Engineer: The target is a putative excisionase from Gammaproteobacteria: MTTAEKLDFRITPAEWFRGNLLAPIFGISSEAARKYRERGVWLDGKHYRKDPMGKYVFNRQAISNWMQERAT

The starting antibody Fv has heavy (HC) and light (LC) chains, each numbered sequentially: VH: EVQLLESGGGLVQPGGSLRLSCAASGFTVSDSEMSWVRQAPGKGLEWVSSIAEEEDDTYYADSVKGRFTISRDNSKNTLYLQMNSLRAEDTAVYYCARAEVDDDDDYDGMDVWGQGTTVTVSS VL: QAVLTQPASLSASPGASASLTCTLRSGINVDNREIYWYQQKPGSPPQYLLRYKSDSDKQQGSGVPSRFSGSKDASANAGILLISGLQSEDEADYYCMILHVDSTVFGGGTKLTVL

The predicted pose of the binder on its target:
Amino acid sequence: MTTAEKLDFRITPAEWFRGNLLAPIFGISSEAARKYRERGVWLDGKHYRKDPMGKYVFNRQAISNWMQERAT
Amino acid sequence: EVQLLESGGGLVQPGGSLRLSCAASGFTVSDSEMSWVRQAPGKGLEWVSSIAEEEDDTYYADSVKGRFTISRDNSKNTLYLQMNSLRAEDTAVYYCARAEVDDDDDYDGMDVWGQGTTVTVSS
Amino acid sequence: QAVLTQPASLSASPGASASLTCTLRSGINVDNREIYWYQQKPGSPPQYLLRYKSDSDKQQGSGVPSRFSGSKDASANAGILLISGLQSEDEADYYCMILHVDSTVFGGGTKLTVL
């Protein structure tokens, strides 16, 4: 098992996850996520990044914190 | 062939109204982010408004908020810009533009532009 | 302070290279932004050239020659459009653009003259 496979196996969805989990976890559609990435609402390396295969992955804690900013 | 054609420009007095149209062919207007970008004579490009694939997501430049309304009619495959309370500084060529999302879910920029329609606001 | 700042003009010789800069306002980090570039010739609409975030995350517009490329100067907080092997038809206005929150923002444009 690679290091990436172990991380995926142990820390889902509390770490970096695929965009298909944005709606079930946060109610965020793929279109909304694209707008947040492209419009600087989310920051590369903090809220999202591209994995080695060029696919977007998202940081659960960073997005959770972002959703709570005005409530805290 | 993907094409955009603006119409509805003309001469109008300050305080007047115009509705610009942008007819799309070769793609479905509701599947793309659509934008209006204007250019005053001898000046640079100024973004005016955009409408995302979801119609409740509209965006406006501060200079036009409350005066301009972007919309589209999917049955006619046409984008609109309703311009009210027009001012001399709204005088420009108005372009419509399409932005697509690529296979990696990345915004490709405004890859298709119309030829523009001219709005002149003058008394 | 303008969100994007471009020099008003730049001149370069045929066959040389030109570097067109697009400086982002303090508080917007160029490293985290896609920079979009457009060319506009007199009497014509703008044409999309390319977008650039990093060497591994970029896209060339359809039919745009490879002598057009993007880069960044992080120390200057700027995007860069590089045009190598300059040709007379490259004489045009060049605009940078970013998406920013609920706005789309163009730079003021650079008139490139090829002498």

Analyst: All structures and binding outcomes discussed here are computed predictions, not measurements.

Engineer: What happens with HC Asp106 to Phe, in CDR-H3?

Analyst: Predicted binding is reduced. Although close to the target's acidic Glu38, the aspartate forms a salt bridge with target Lys50 and rests against target Tyr56, hydrogen bonding to it. Phenylalanine can make neither bond, which may explain the loss, though its placement is uncertain. The starting design remains the current lead.

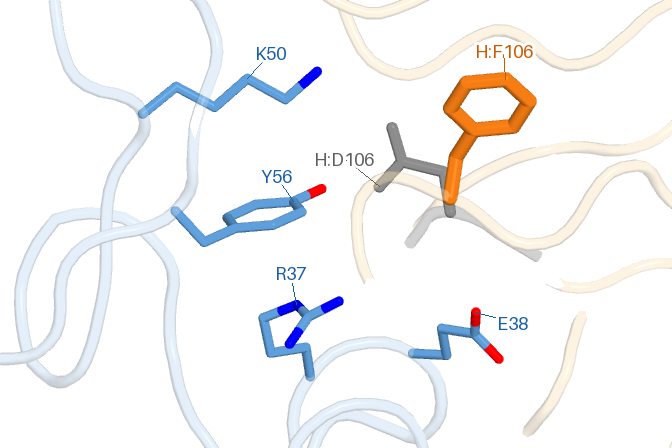
HC Asp106 (gray) to Phe (orange), with target Arg37, Glu38, Lys50 and Tyr56 in blue. Each close-up shows one of several predicted models, with close polar atoms joined by dashes; the text goes by what most predictions agree on, which may be fewer bonds.

Engineer: What about LC Leu99 to His with LC Val101 to Gly, both in CDR-L3?

Analyst: The pair is predicted to be neutral and is not kept. Histidine lies against target Glu38 and Arg39 as leucine does. Valine bonds to that arginine backbone to backbone, and glycine also makes a backbone hydrogen bond there, so this link seems not to need the valine side chain.

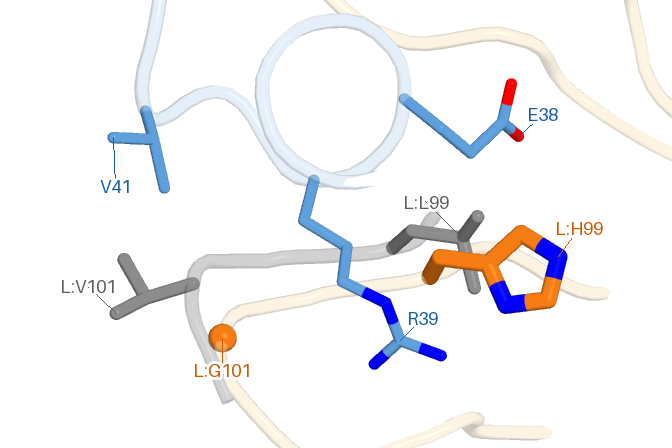
LC Leu99 to His and LC Val101 to Gly, with target Glu38, Arg39 and Val41.

Engineer: And HC Val101 to Gln with HC Tyr107 to Asn, in CDR-H3?

Analyst: Predicted binding is essentially unchanged, so the current lead stays. Glutamine preserves valine's packing against target Arg34. Asparagine only grazes target Glu38, giving up tyrosine's packing and backbone hydrogen bond, and HC Glu54 loses contact with target Glu31. Either those contacts matter little or the changes offset each other.

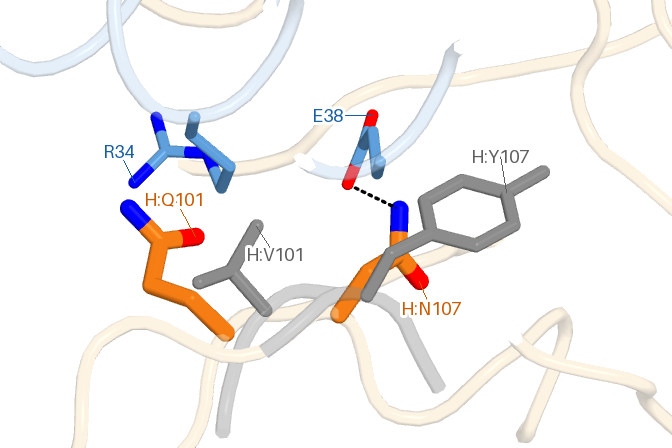
HC Val101 to Gln and HC Tyr107 to Asn, with target Arg34 and Glu38.

Engineer: How does HC Glu33 to Asp, in CDR-H1, fare?

Analyst: This design is predicted to bind more weakly and is set aside. The glutamate forms a salt bridge with target Arg39. Aspartate has the same charge but is one methylene shorter, so it may not reach, although the model is too uncertain to show that.

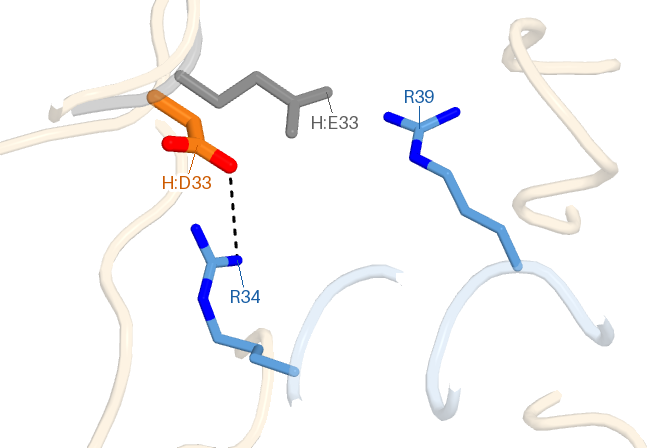
HC Glu33 to Asp, with target Arg34 and Arg39.

Engineer: What comes of HC Asp105 to Gly in CDR-H3, plus LC Lys53 to Gln in CDR-L2?

Analyst: Predicted binding is greatly reduced, and neither is kept. In the current lead, the aspartate lies against target Arg34 and holds target Arg37 through a salt bridge and a backbone hydrogen bond. The lysine pairs with target Asp44 and hydrogen bonds to target Tyr48. Removing both charges is a plausible cause, but the variant cannot be placed reliably and the two effects cannot be separated.

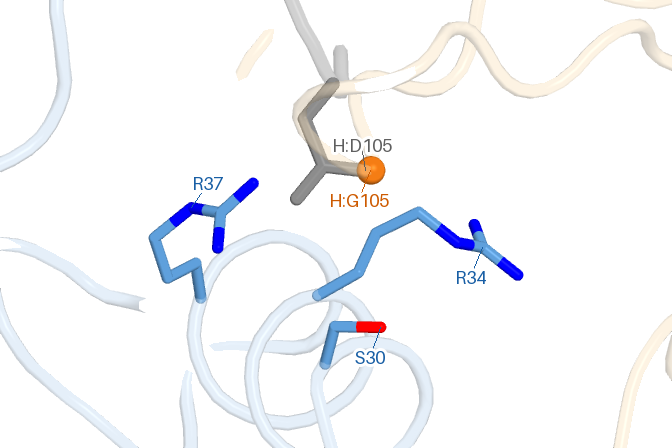
HC Asp105 to Gly, with target Ser30, Arg34 and Arg37.

Engineer: What does HC Asp57 to Phe do in CDR-H2?

Analyst: It is predicted to be beneficial, and this design becomes the current lead. The aspartate's salt bridge to target Lys35 disappears, and phenylalanine finds no consistent partner. However, HC Glu33 takes over that lysine, while also coming near target Glu38, and HC Tyr59 settles against target Arg39. The gain may therefore come indirectly, through its neighbours.

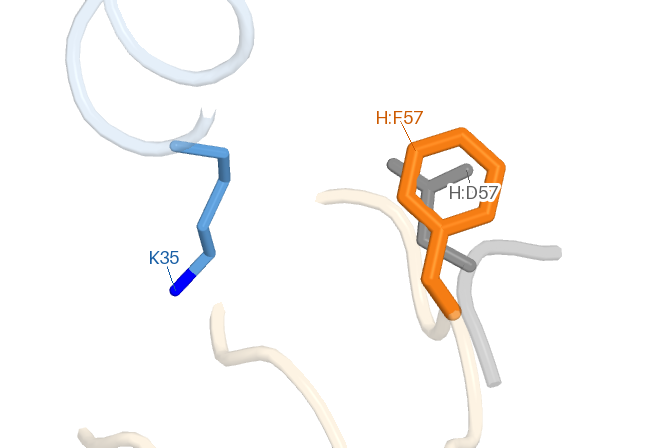
HC Asp57 to Phe, with target Lys35.

Engineer: On that background, what about LC Leu99 to His alone?

Analyst: Predicted binding is about the same, so leucine stays. Histidine keeps the packing against target Glu38 and Arg39 and adds a hydrogen bond to the glutamate. That bond may only repay the cost of taking a polar group out of water.

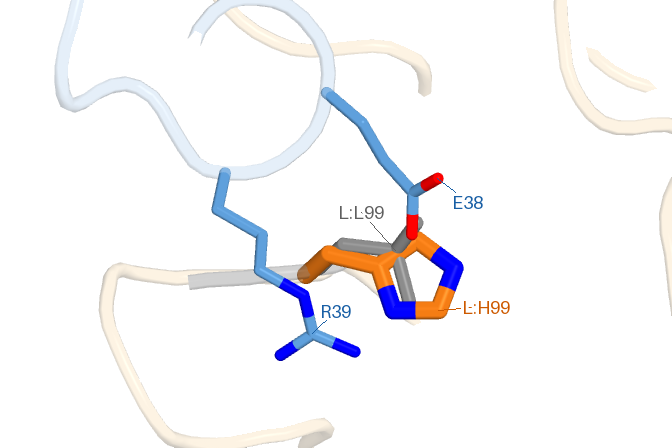
LC Leu99 to His, with target Glu38 and Arg39.

Engineer: And HC Asp104 to Gly in CDR-H3, together with LC Lys53 to Glu?

Analyst: The combination is predicted to be strongly deleterious and is dropped. No dependable bound structure emerges, but glutamate would put a negative charge beside target Asp44, where lysine offers a salt bridge. HC Asp104 also gives up its pairing with target Lys55. Both designs that replace LC Lys53 suffer badly, which suggests it matters, though each also trades a CDR-H3 aspartate for a flexible glycine.

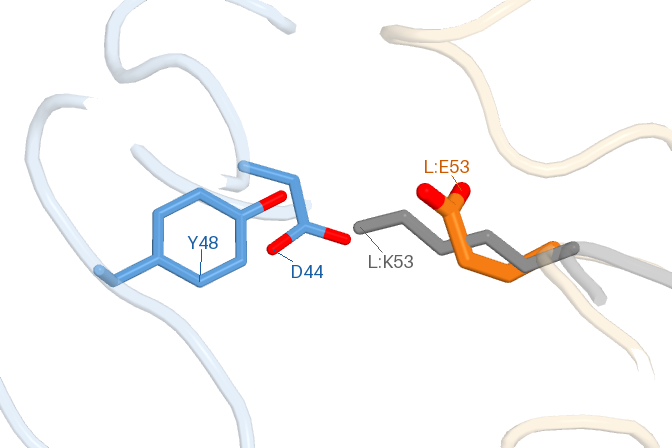
LC Lys53 to Glu, overlaid on the current lead's pose, with target Asp44 and Tyr48.

Engineer: How about HC Ala52 to Ser in CDR-H2, with LC Glu34 to Ser in CDR-L1?

Analyst: This design is predicted to bind more tightly, and both mutations carry forward. Alanine only brushes target Glu31 and Lys35, whereas HC Ser52 hydrogen bonds to that glutamate. LC Glu34 has no stable contact, and its replacement just reaches target Glu38. The new bond could help, as could removing a negative charge near an acidic residue, but neither mutation is tested alone.

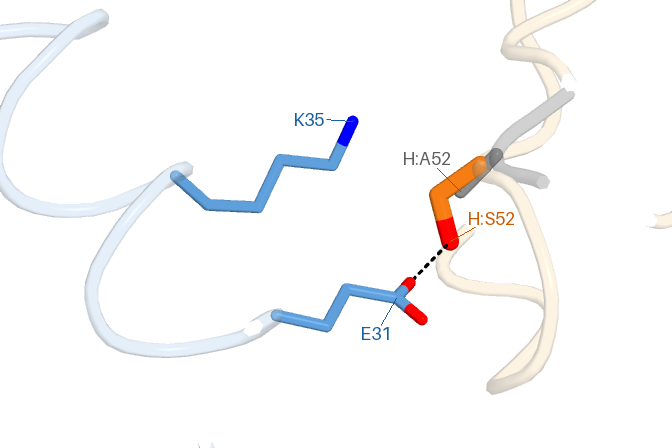
HC Ala52 to Ser, with target Glu31 and Lys35.

Engineer: What follows from HC Tyr107 to Asp with LC Val101 to Asn?

Analyst: Predicted binding is reduced, leaving the current lead in place. Tyrosine now lies against target Arg34, Lys35 and Glu38 and hydrogen bonds to the lysine. Aspartate gains a salt bridge to that lysine but brings like charge beside the glutamate, while HC Asp105 loses its bridges to target Arg34 and Arg37. LC Asn101 retains the backbone bonds to target Arg39, so the HC mutation is the likelier cause, though unproven.

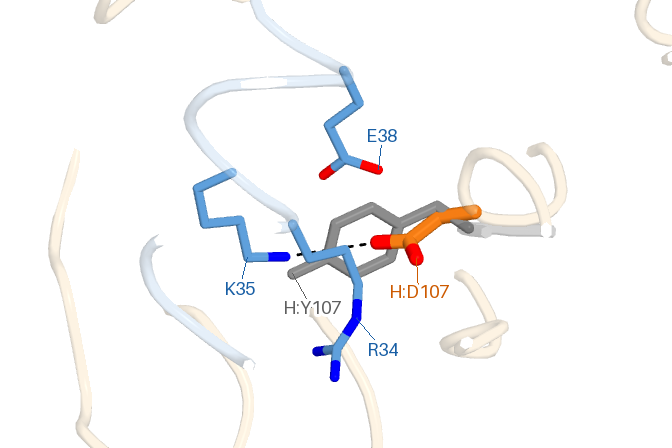
HC Tyr107 to Asp, with target Arg34, Lys35 and Glu38.

Engineer: What is the effect of HC Ser52 to Asn?

Analyst: The mutation is predicted to be deleterious, so serine stays. Both residues hydrogen bond to target Glu31, but with asparagine, HC Glu55 loses its hydrogen bonds to target Ser29 and Glu31 and its packing against the latter. The larger side chain may nudge CDR-H2 out of position.

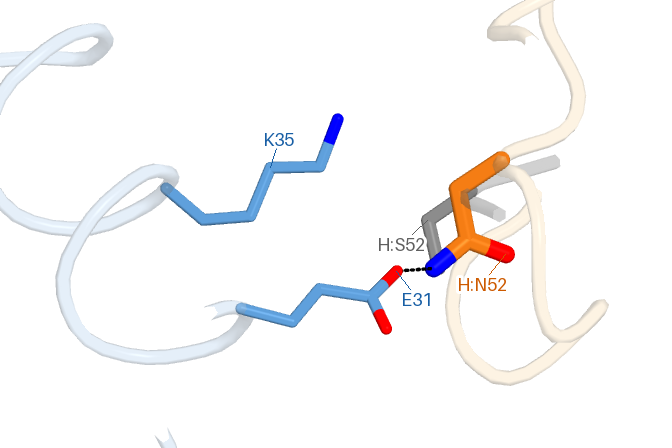
HC Ser52 to Asn, with target Glu31 and Lys35.

Engineer: And HC Tyr107 to Met?

Analyst: Predicted binding is improved, making this the current lead. Methionine gives up tyrosine's packing and hydrogen bond and only skims target Lys35 and Glu38, so its own contacts do not explain the gain. Elsewhere, HC Glu53 gains a backbone hydrogen bond to target Glu31, and HC Glu54 packs against the same residue. Target Glu38 is no longer close to HC Asp106, though it is near HC Glu33 again. A flexible, uncharged side chain may let the surrounding loops settle better.

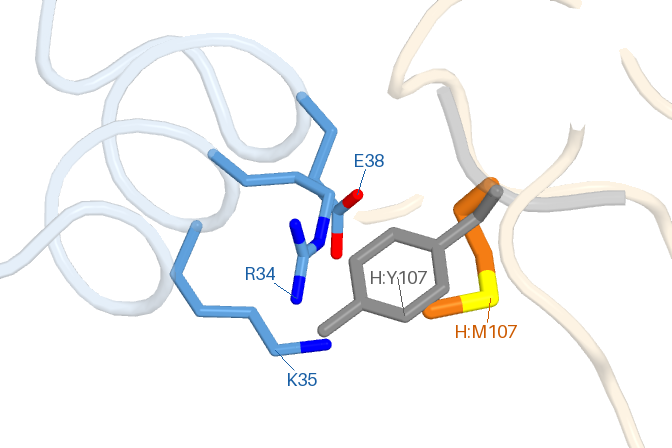
HC Tyr107 to Met, with target Arg34, Lys35 and Glu38.

Engineer: How does HC Asp105 to Tyr compare?

Analyst: It is predicted to bind more weakly and is not adopted. Tyrosine keeps the backbone hydrogen bond to target Arg37 but loses aspartate's salt bridges to target Arg34 and Arg37. HC Glu53 also loses its bridge to target Lys35. New contacts elsewhere apparently do not compensate, suggesting that these arginines favor a negative partner here.

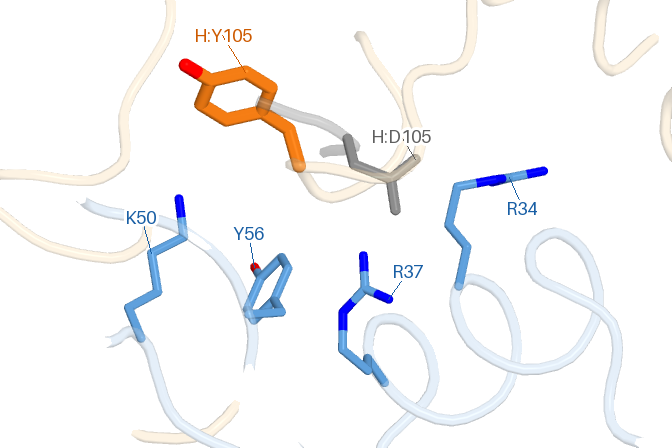
HC Asp105 to Tyr, with target Arg34, Arg37, Lys50 and Tyr56.

Engineer: What about LC Asp31 to Gly, in CDR-L1?

Analyst: That is predicted to be neutral, and the current lead stands. Neither residue makes a lasting contact with the target, so there seems little to gain or lose.

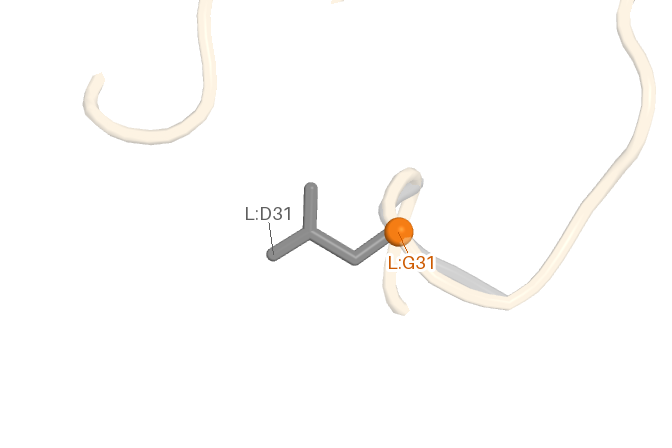
LC Asp31 to Gly, with no target residue near enough to show.

Engineer: What happens with LC Leu99 to Ile?

Analyst: Predicted binding is sharply reduced, so leucine is retained. Isoleucine still sits against target Glu38 and Arg39, but LC Ser103 loses its backbone hydrogen bond to that arginine. HC Glu54 also loses its packing with target Glu31 and its bridge to target Arg34. Unlike leucine and histidine, isoleucine branches right beside the backbone and may distort CDR-L3, though the contacts only partly explain so large a drop.

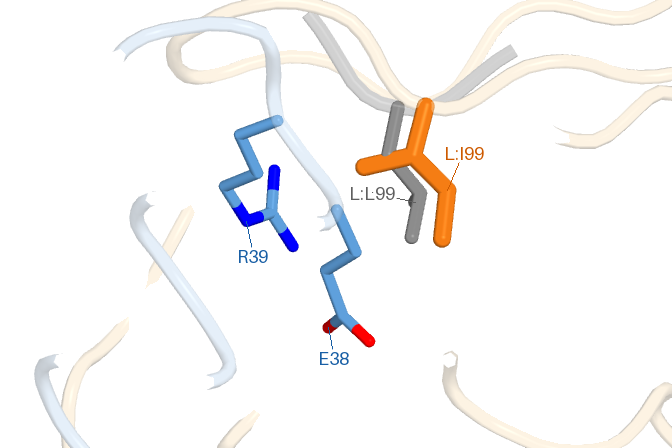
LC Leu99 to Ile, with target Glu38 and Arg39.

Engineer: How does HC Glu33 to Asp behave in the current lead?

Analyst: Again it is predicted to be deleterious, and glutamate stays. Glutamate bridges to target Lys35 and Arg39, whereas aspartate pairs with target Arg34 and Lys35. HC Glu53 and Glu54 each lose a salt bridge as well. This supports the inference that the longer side chain is needed to reach target Arg39.

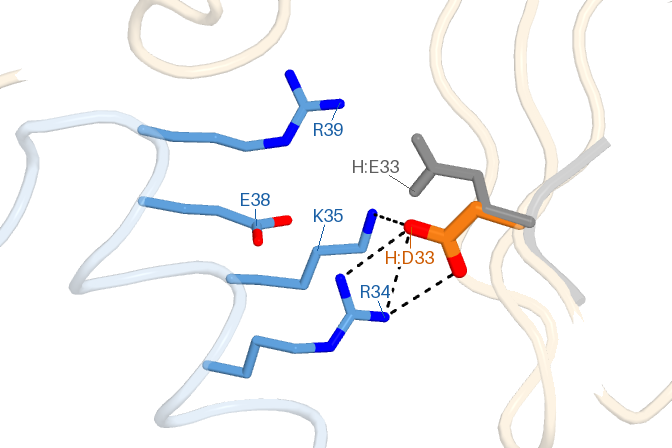
HC Glu33 to Asp, with target Arg34, Lys35, Glu38 and Arg39.

Engineer: Which design is best overall?

Analyst: The one combining HC Ala52 to Ser, HC Asp57 to Phe, HC Tyr107 to Met and LC Glu34 to Ser: VH: EVQLLESGGGLVQPGGSLRLSCAASGFTVSDSEMSWVRQAPGKGLEWVSSISEEEDFTYYADSVKGRFTISRDNSKNTLYLQMNSLRAEDTAVYYCARAEVDDDDDMDGMDVWGQGTTVTVSS VL: QAVLTQPASLSASPGASASLTCTLRSGINVDNRSIYWYQQKPGSPPQYLLRYKSDSDKQQGSGVPSRFSGSKDASANAGILLISGLQSEDEADYYCMILHVDSTVFGGGTKLTVL

It is predicted to bind far more tightly than the start, with moderate confidence in the modelled interface. In this complex, HC Phe57 rests against target Glu31 and Ala32.

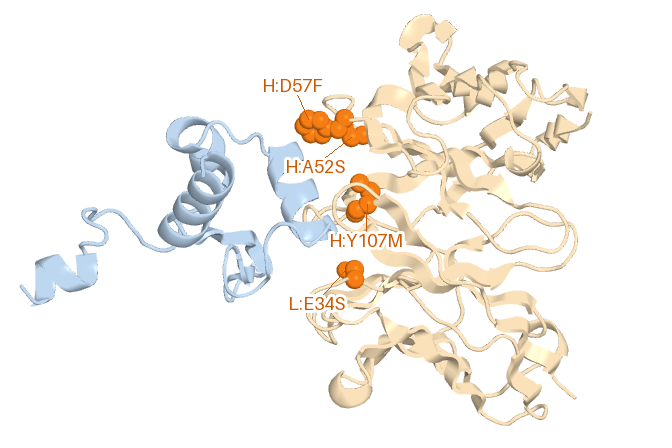
The whole final complex, with the target pale blue, the binder pale orange and side chains that differ from the start as orange spheres.

Engineer: What does this target want from a binder?

Analyst: The predictions favor well-placed acids facing the basic residues of its helix: glutamate at HC 33 for target Lys35 and Arg39, and aspartate at HC 105 for target Arg34 and Arg37, supported by HC Glu53 and Glu54. Beyond the helix, they favor HC Asp106 and LC Asp57 beside target Lys50, and probably lysine at LC 53 for target Asp44.

That helix also carries Glu31 and Glu38, and several nearby binder positions do well uncharged: phenylalanine at HC 57, methionine at HC 107 and, as a pair, serines at HC 52 and LC 34. In CDR-L3, leucine or histidine at LC 99 supplies packing, alongside backbone hydrogen bonds to target Arg39.

The predictions argue against shortening HC Glu33, replacing HC Asp105 or Asp106 with aromatics, enlarging HC Ser52 to asparagine, putting isoleucine at LC 99 and, less certainly, placing an acid at HC 107 or LC 53. Even a conservative mutation can keep its own contacts while disturbing those around it.